# Mutating a minibinder against a DUF2948 family protein

How do you cover exposed hydrophobic side chains when charged residues surround them? That was the problem on this DUF2948 family protein from Rhodothalassium salexigens, where β-strands and loops put valine and leucine close to arginine and glutamate. Burying such a surface means displacing water without stranding polar groups.

Target sequence: MAKKPLKLVARTTEDVEVVSALLQDATVKVGDMTYRPGERRFACVVNRYRWEGRDGRRRRRGERVRAGVHADFVQAARVQNLSLDQHETVLDLLAIRAEVREGGPETLTFVFAGGAAIELTVDGFELVLEDISQPWRARRRPEHALD

Starting 72-residue minibinder: WIDLVEYFKAKGKDPYKGENAFGDSRLARLFEQLIETQDAIRAHGPSEALLAREASLREQLKNVPDGESAAQ

Modelled complex:
Amino acid sequence: MAKKPLKLVARTTEDVEVVSALLQDATVKVGDMTYRPGERRFACVVNRYRWEGRDGRRRRRGERVRAGVHADFVQAARVQNLSLDQHETVLDLLAIRAEVREGGPETLTFVFAGGAAIELTVDGFELVLEDISQPWRARRRPEHALD
Amino acid sequence: WIDLVEYFKAKGKDPYKGENAFGDSRLARLFEQLIETQDAIRAHGPSEALLAREASLREQLKNVPDGESAAQ
Repeated sequence: MAKKPLKLVARTTEDVEVVSALLQDATVKVGDMTYRPGERRFACVVNRYRWEGRDGRRRRRGERVRAGVHADFVQAARVQNLSLDQHETVLDLLAIRAEVREGGPETLTFVFAGGAAIELTVDGFELVLEDISQPWRARRRPEHALD
Repeated sequence: WIDLVEYFKAKGKDPYKGENAFGDSRLARLFEQLIETQDAIRAHGPSEALLAREASLREQLKNVPDGESAAQ
């Protein structure tokens, strides 16, 4: 019985909350990120914990999968507390926050452990999450996610 | 907060010319090619050539060793 690869496209703030939950405690290497302002895109490849694998039933517990994440319609991008020089740095992704401001631009913010963040100013939400590898067994569930 | 274009330029990179200060890993390159292929499918509709390229890129992305990405 083949495992179903996940693919989601988020176009509303509620959709982004679902994608954010599925990416909680994903690990992202700085060198696996790209920003193409001419293409209006931010993208990265992550290792995500498979939260949908019925954590409370312990079946397939501790699985991770390689996934691609990209956001489109990006007008601008800012970073906080992150050195881009160290391409081998691994970040823990805690959340992606979608914000809509009256009269202002919409934003998607990737919030990492330790205070690092990448904020994307977007013309509209299009955040895509797609699994791209076979799952593998992780040693344990991320402990931070049990908080 | 620092603007990413300004940050790239401070490192001698111009992201409008396709230069990337985050790095240039094989996973990042392959994923960008997958996204471009998916964009082409959206713009032109699926074709045998585009679907084959998408499948090939997915297979390549599966097979990049874990040392190219963050593993835990």

All structures and binding effects here came from computation, not measurement. Mutated residues belong to the binder, and the partners they touch belong to the target. Each design was built on the incumbent, the best so far, and its mutations were carried forward only if it was predicted to bind better.

## Gln38→Arg/Ala70→Asp

Gln38 hydrogen-bonded to the target's Glu130, and Ala70 rested on Val90. The variant was expected to fall short of the incumbent in binding. Arg38 formed a salt bridge with Glu130 but sat near Lys7, while Asp70 had no steady partner. Repulsion and lost packing may have outweighed the bridge.

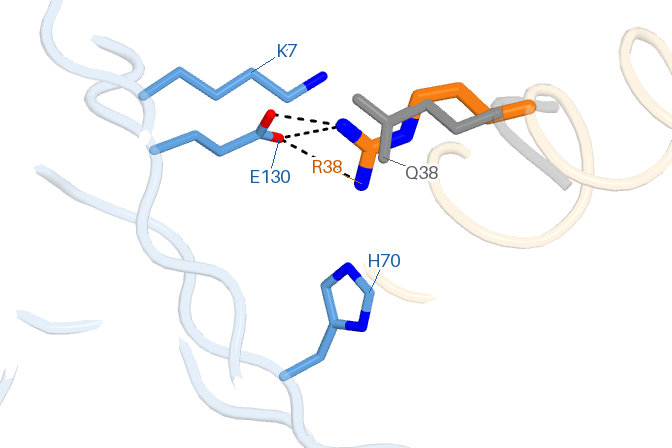
Gln38→Arg near Lys7, His70 and Glu130, with the old side chain gray, the new one orange and target residues blue. These views use one predicted model apiece and draw its polar contacts as dashes; a bond that most other predictions lack is treated as absent in the text.

## Phe31→Thr/Glu32→Asp

Phe31 lay across the target's Ala43, Cys44, Val45, Gly68, Val69 and His70; Glu32 touched Thr34 and salt-bridged Arg36. With these mutations, predicted binding weakened sharply. Asp32 bridged Arg36 and Arg41, but Thr31 reached only Val45. Uncovering the strand surface was the likelier cost.

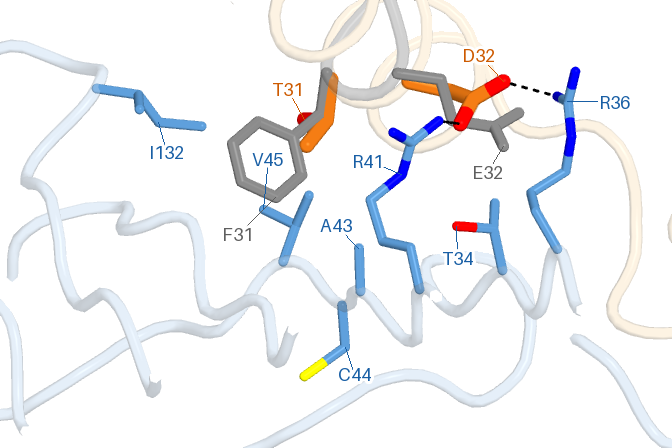
Phe31→Thr/Glu32→Asp with target Arg36, Arg41, Ala43, Cys44 and Val45.

## Ser25→Ile/Ala70→Tyr

Ser25 hydrogen-bonded to the target's Asp32 and Gly31 backbone, and Ala70 touched Val90. Next to the incumbent, this variant was modelled to bind far worse. Tyr70 added contacts with Thr27, Lys29, Asp32 and Asn47, whereas Ile25 merely leaned on serine's partners. Putting hydrocarbon against a carboxylate probably hurt.

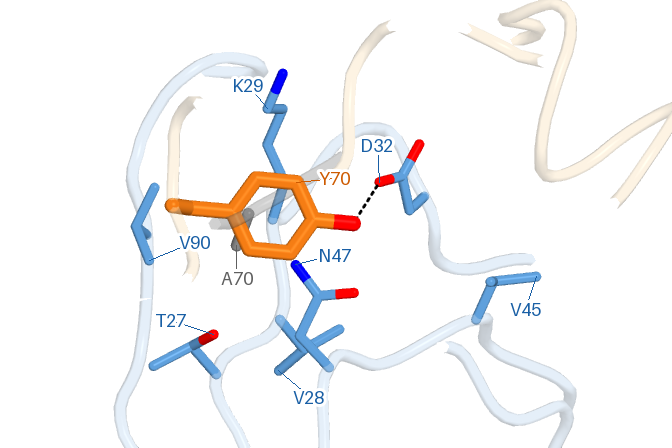
Ala70→Tyr with target Thr27, Lys29, Asp32, Asn47 and Val90.

## Phe22→Tyr/Ser69→Asp

Phe22 nestled among the target's Met33, Thr34, Tyr35, Phe42, Leu84 and Ile118; Ser69 grazed Lys29, Asp32 and Asn47. The design ranked lower for predicted binding. Tyr22 shifted toward Val30 and His87, leaving Phe42 and Ile118, and Asp69 only brushed Asn47. A hydroxyl may suit this greasy pocket poorly.

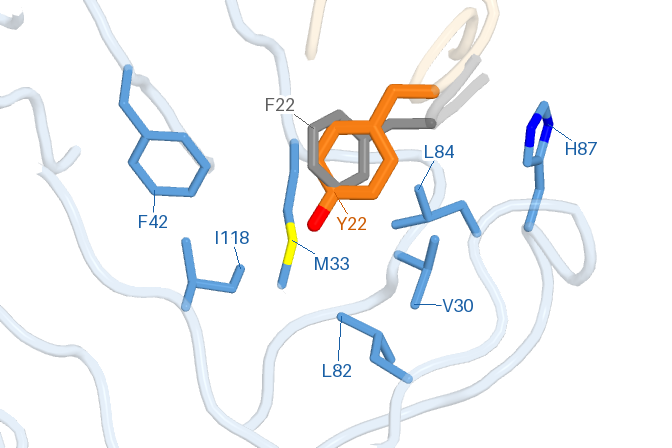
Phe22→Tyr with target Val30, Met33, Phe42, Leu84 and Ile118.

## Trp1→Tyr/Phe22→Asn

Trp1 covered the target's Arg78, Val79, Gln80, Ala117 and Glu119, hydrogen-bonding to Gln80, while Phe22 occupied its pocket. The pair seemed not to matter for computed binding. Tyr1 kept the packing without the hydrogen bond, and Asn22 touched only Val30 and Leu84. New salt bridges from binder Glu32 and Glu36 to target Arg41 and Arg36 may have compensated.

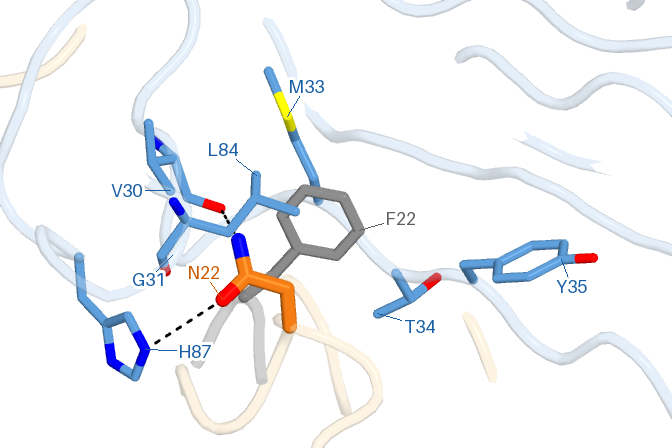
Phe22→Asn with target Val30, Met33, Tyr35 and Leu84.

## Gly18→Leu/Arg58→Leu

Gly18's backbone hydrogen-bonded to the target's Arg36, and Arg58 salt-bridged Glu130 near Lys7. The prediction was a regression from the incumbent. Leu18 swapped the hydrogen bond for packing, and Leu58 hardly reached Glu130 or Ile132. Either lost polar interaction could have been responsible.

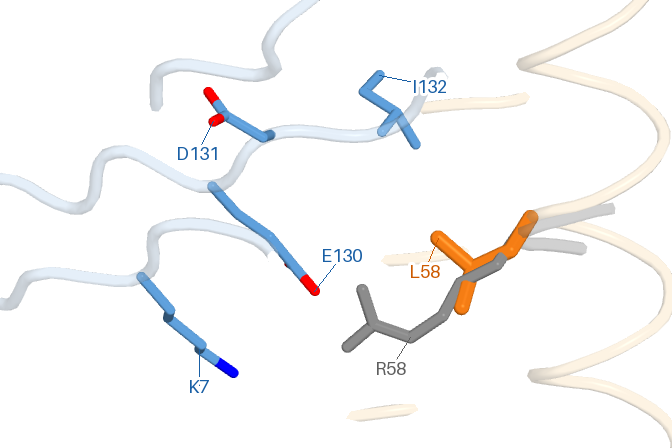
Arg58→Leu with target Lys7, Glu130 and Ile132.

## Arg58→Leu/Val64→Ile

Arg58 paired with the target's Glu130, and Val64's backbone bonded to Arg66. This variant was expected to bind less well than the incumbent. Ile64 preserved the backbone bond, and Leu58 settled against Ile132. Both Leu58 designs suggested that the salt bridge was worth more than relief from nearby Lys7.

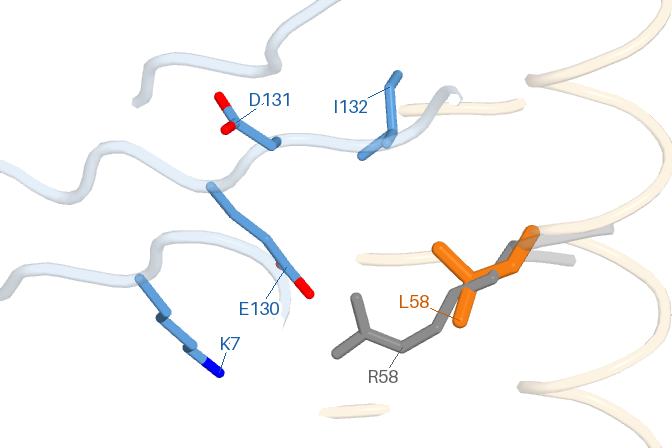
Arg58→Leu beside target Glu130, Asp131 and Ile132.

## Leu27→Tyr/Phe31→Tyr

Leu27 touched the target's Asp32, Val45 and Arg66, alongside Phe31 on the strands. With both replaced, modelled binding dropped steeply. Tyr27 hydrogen-bonded to Arg66 and Tyr31 to His70, but Tyr31 missed Cys44, and binder Val64 lost its bond to Arg66. Two large rings a helical turn apart may have crowded the interface.

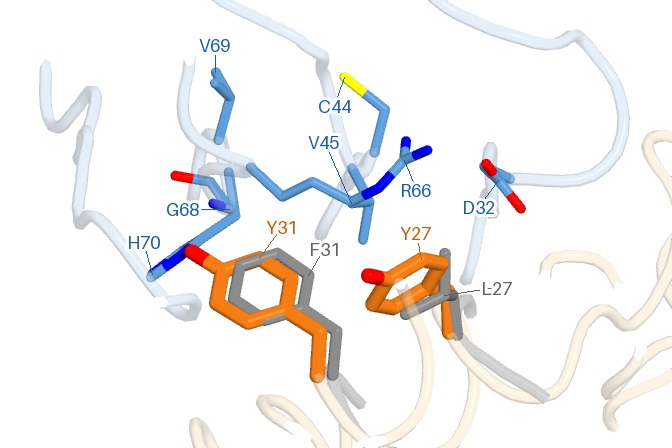
Leu27→Tyr/Phe31→Tyr with target Asp32, Val45, Arg66 and His70.

## Phe22→Trp/Ile35→Asn

Phe22 sat in its pocket, and Ile35 lay against the target's Arg41 and His70. Compared with the incumbent, predicted binding was worse. Trp22 bonded to Val30's backbone but lost Ile118, Asn35 lost His70, and binder Asn20 let go of Met33 and Thr34. The larger ring may have displaced its loop, though Asn35 was equally suspect.

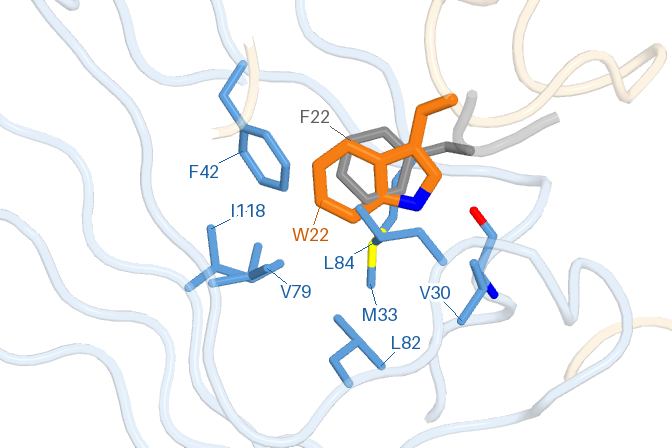
Phe22→Trp with target Val30, Met33, Phe42, Leu84 and Ile118.

## Glu32→Trp/Ser69→Met

Glu32 salt-bridged the target's Arg36, while Ser69 made only glancing contacts. The design ranked level with the incumbent for computed binding. Trp32 spread from Thr34 to Ala43 and hydrogen-bonded to Glu39; Met69 packed around Thr27, Lys29 and Asn47. The added packing may only have offset the lost bridge, or neither mattered much.

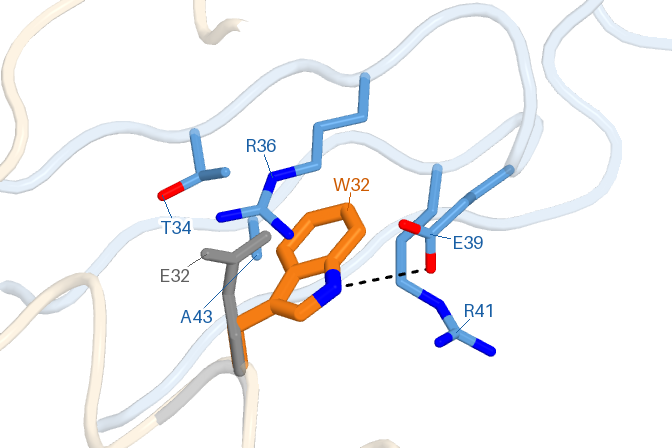
Glu32→Trp with target Thr34, Arg36, Glu39, Arg41 and Ala43.

## Gly23→Thr/Phe31→Asn

Gly23 skimmed the target's Gly31 and His87, and Phe31 covered the patch around Val45. These mutations seemed to hurt predicted binding. Thr23 packed against both of glycine's neighbours, while Asn31 held only Val45 and a bond to Cys44's backbone. As with threonine, a small polar residue at 31 apparently could not replace the ring.

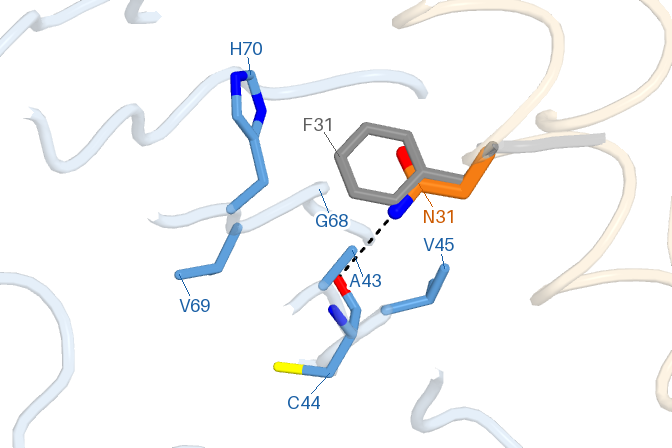
Phe31→Asn with target Cys44, Val45, Gly68 and His70.

## Leu4→Ile/Lys62→Ser

Leu4 touched the target's Tyr35, Ala77, Val79 and Leu84, with a backbone bond to Ala77; Lys62 rested on Ser133. The prediction showed essentially no change from the incumbent. Ile4 kept those interactions and added Arg78, and Ser62 bonded to Ile132's backbone. Both probably did much the same job as before.

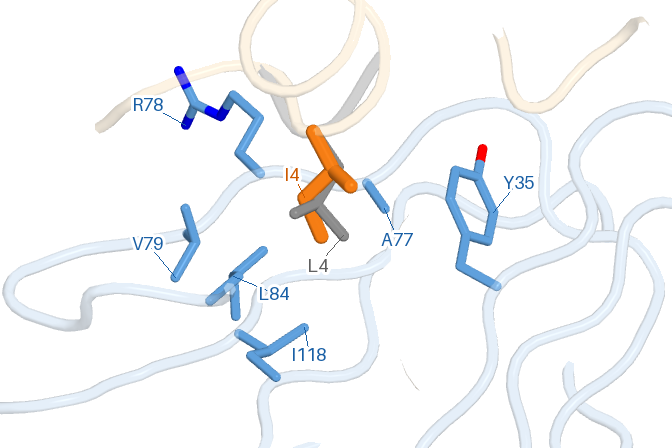
Leu4→Ile with target Tyr35, Ala77, Arg78, Val79 and Leu84.

## Glu32→Tyr/Gly67→Gln

Glu32 contacted the target's Thr34 and Arg36, and Gly67 had no steady partner. The variant was expected to match the incumbent in binding. Tyr32 packed much as tryptophan had and also hydrogen-bonded to Glu39, while Gln67 grazed Lys29. The Arg36 bridge again looked replaceable.

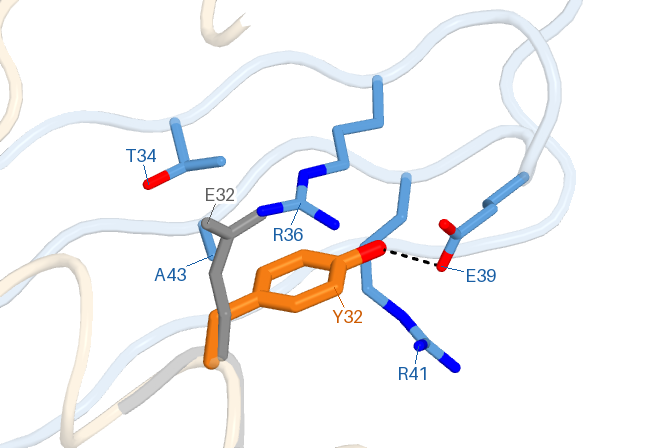
Glu32→Tyr with target Thr34, Arg36, Glu39 and Arg41.

## Ser25→Val/Gln72→Leu

Ser25 bonded to the target's Gly31 and Asp32, and Gln72 brushed Arg64 and Trp136. These mutations greatly weakened modelled binding. Leu72 gained Thr27 packing and a backbone bond to Arg64, but Val25 had no lasting contact. Losing serine's hydrogen bonds, a feature shared with the Ile25 design, was the likely cause.

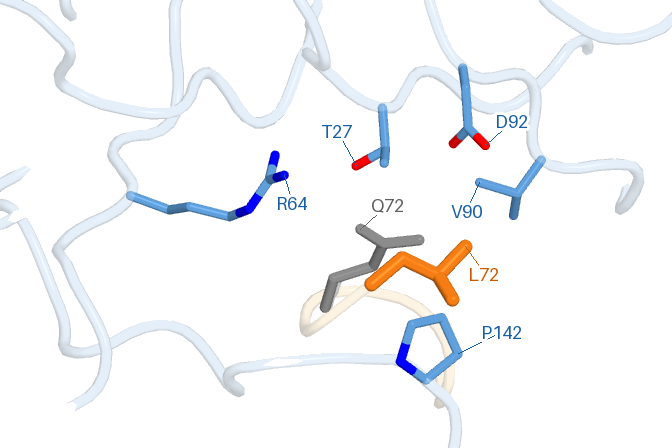
Gln72→Leu with target Thr27, Arg64 and Val90.

## Pro15→Glu/Gly18→Asp

Pro15 lightly touched the target's Pro37, and Gly18 bonded to Arg36. This variant was predicted to bind about as well as the incumbent. Glu15 found no partner, and Asp18 kept the backbone bond despite nearby Glu39. Binder Lys17 took over contact with target Gly38 from binder Tyr16, suggesting an adaptable loop.

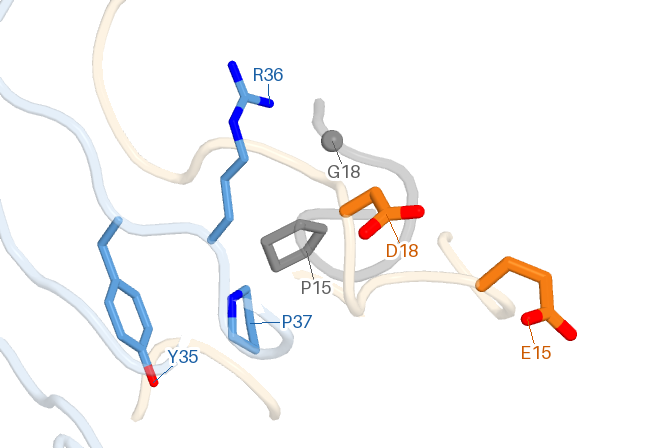
Pro15→Glu/Gly18→Asp with target Tyr35, Arg36 and Pro37.

## Glu32→Lys/Ala71→Ser

Glu32 paired with the target's Arg36, and Ala71 skimmed Thr27 and Asn47. The design ranked higher for predicted binding and became the incumbent. Lys32 salt-bridged Glu39 despite lying near Arg36, which now paired with binder Asp24. Ser71 had no steady contact, so the rearranged charges were the likelier explanation.

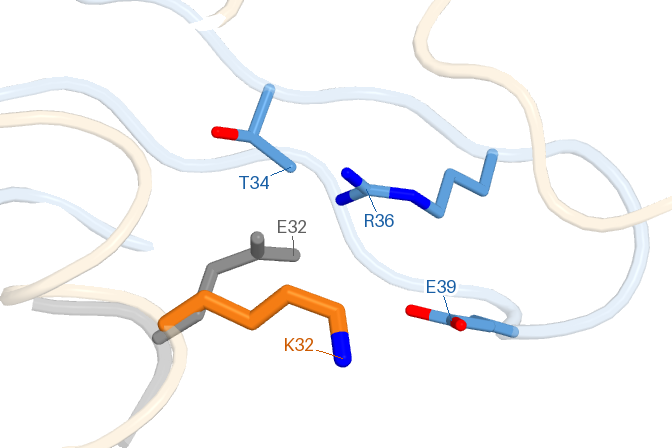
Glu32→Lys with target Thr34, Arg36 and Glu39.

## Phe31→Tyr/Ser69→Lys

In the new incumbent, Phe31 still covered the target's Val45 patch, and Ser69 had no steady partner. The pair seemed to help computed binding and was kept. Tyr31 retained all the ring's packing and hydrogen-bonded to His70 and Val69's backbone, while Lys69 lay against Trp136. Either could have contributed. The contrast with Leu27→Tyr/Phe31→Tyr cast suspicion on Tyr27, although the backgrounds differed.

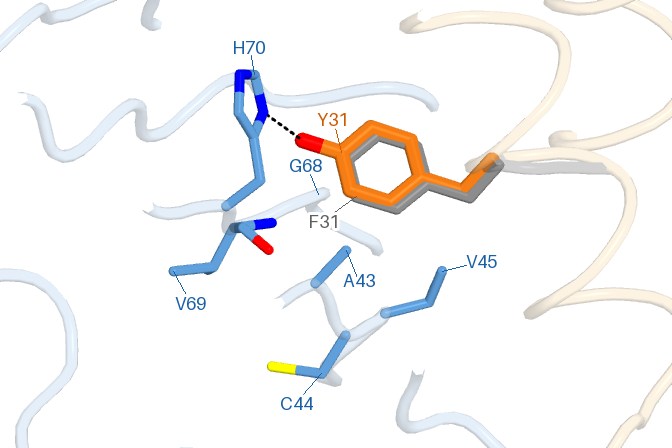
Phe31→Tyr with target Cys44, Val45, Gly68, Val69 and His70.

## What this target wants

The best design carried Phe31→Tyr/Glu32→Lys/Ser69→Lys/Ala71→Ser. It was predicted to bind far better than the start, with a confidently modelled interface.

Final sequence: WIDLVEYFKAKGKDPYKGENAFGDSRLARLYKQLIETQDAIRAHGPSEALLAREASLREQLKNVPDGEKASQ

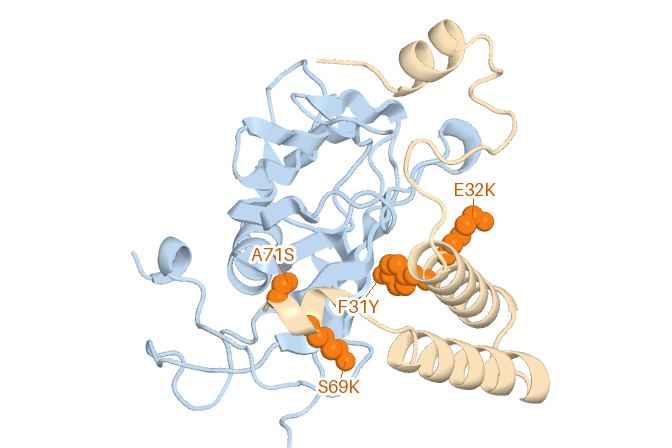
The final complex, with the target pale blue, the binder pale orange and the mutated side chains as orange spheres.

Because mutations came in pairs, each positional preference was an inference. The predictions favored an aromatic at binder position 31 over the target's Val45 patch, with tyrosine also reaching His70, and leucine beside it at 27. They favored Ser25 bonding to target Gly31 and Asp32, and Arg58 pairing with target Glu130. Binder position 32 accepted aromatics, but fared best with lysine facing target Glu39.

Along the target's Ala77–Gln80 strand, either tryptophan or tyrosine served at binder position 1, and leucine or isoleucine at 4. At 22, phenylalanine was a sound default, although asparagine was tolerated in one pairing.

The predictions argued against branched hydrophobics at binder position 25, small polar residues at 31, leucine at 58, tyrosine or tryptophan at 22, and tyrosines at both 27 and 31. Extra packing by the binder's C-terminal residues did not rescue designs that gave up Ser25's hydrogen bonds.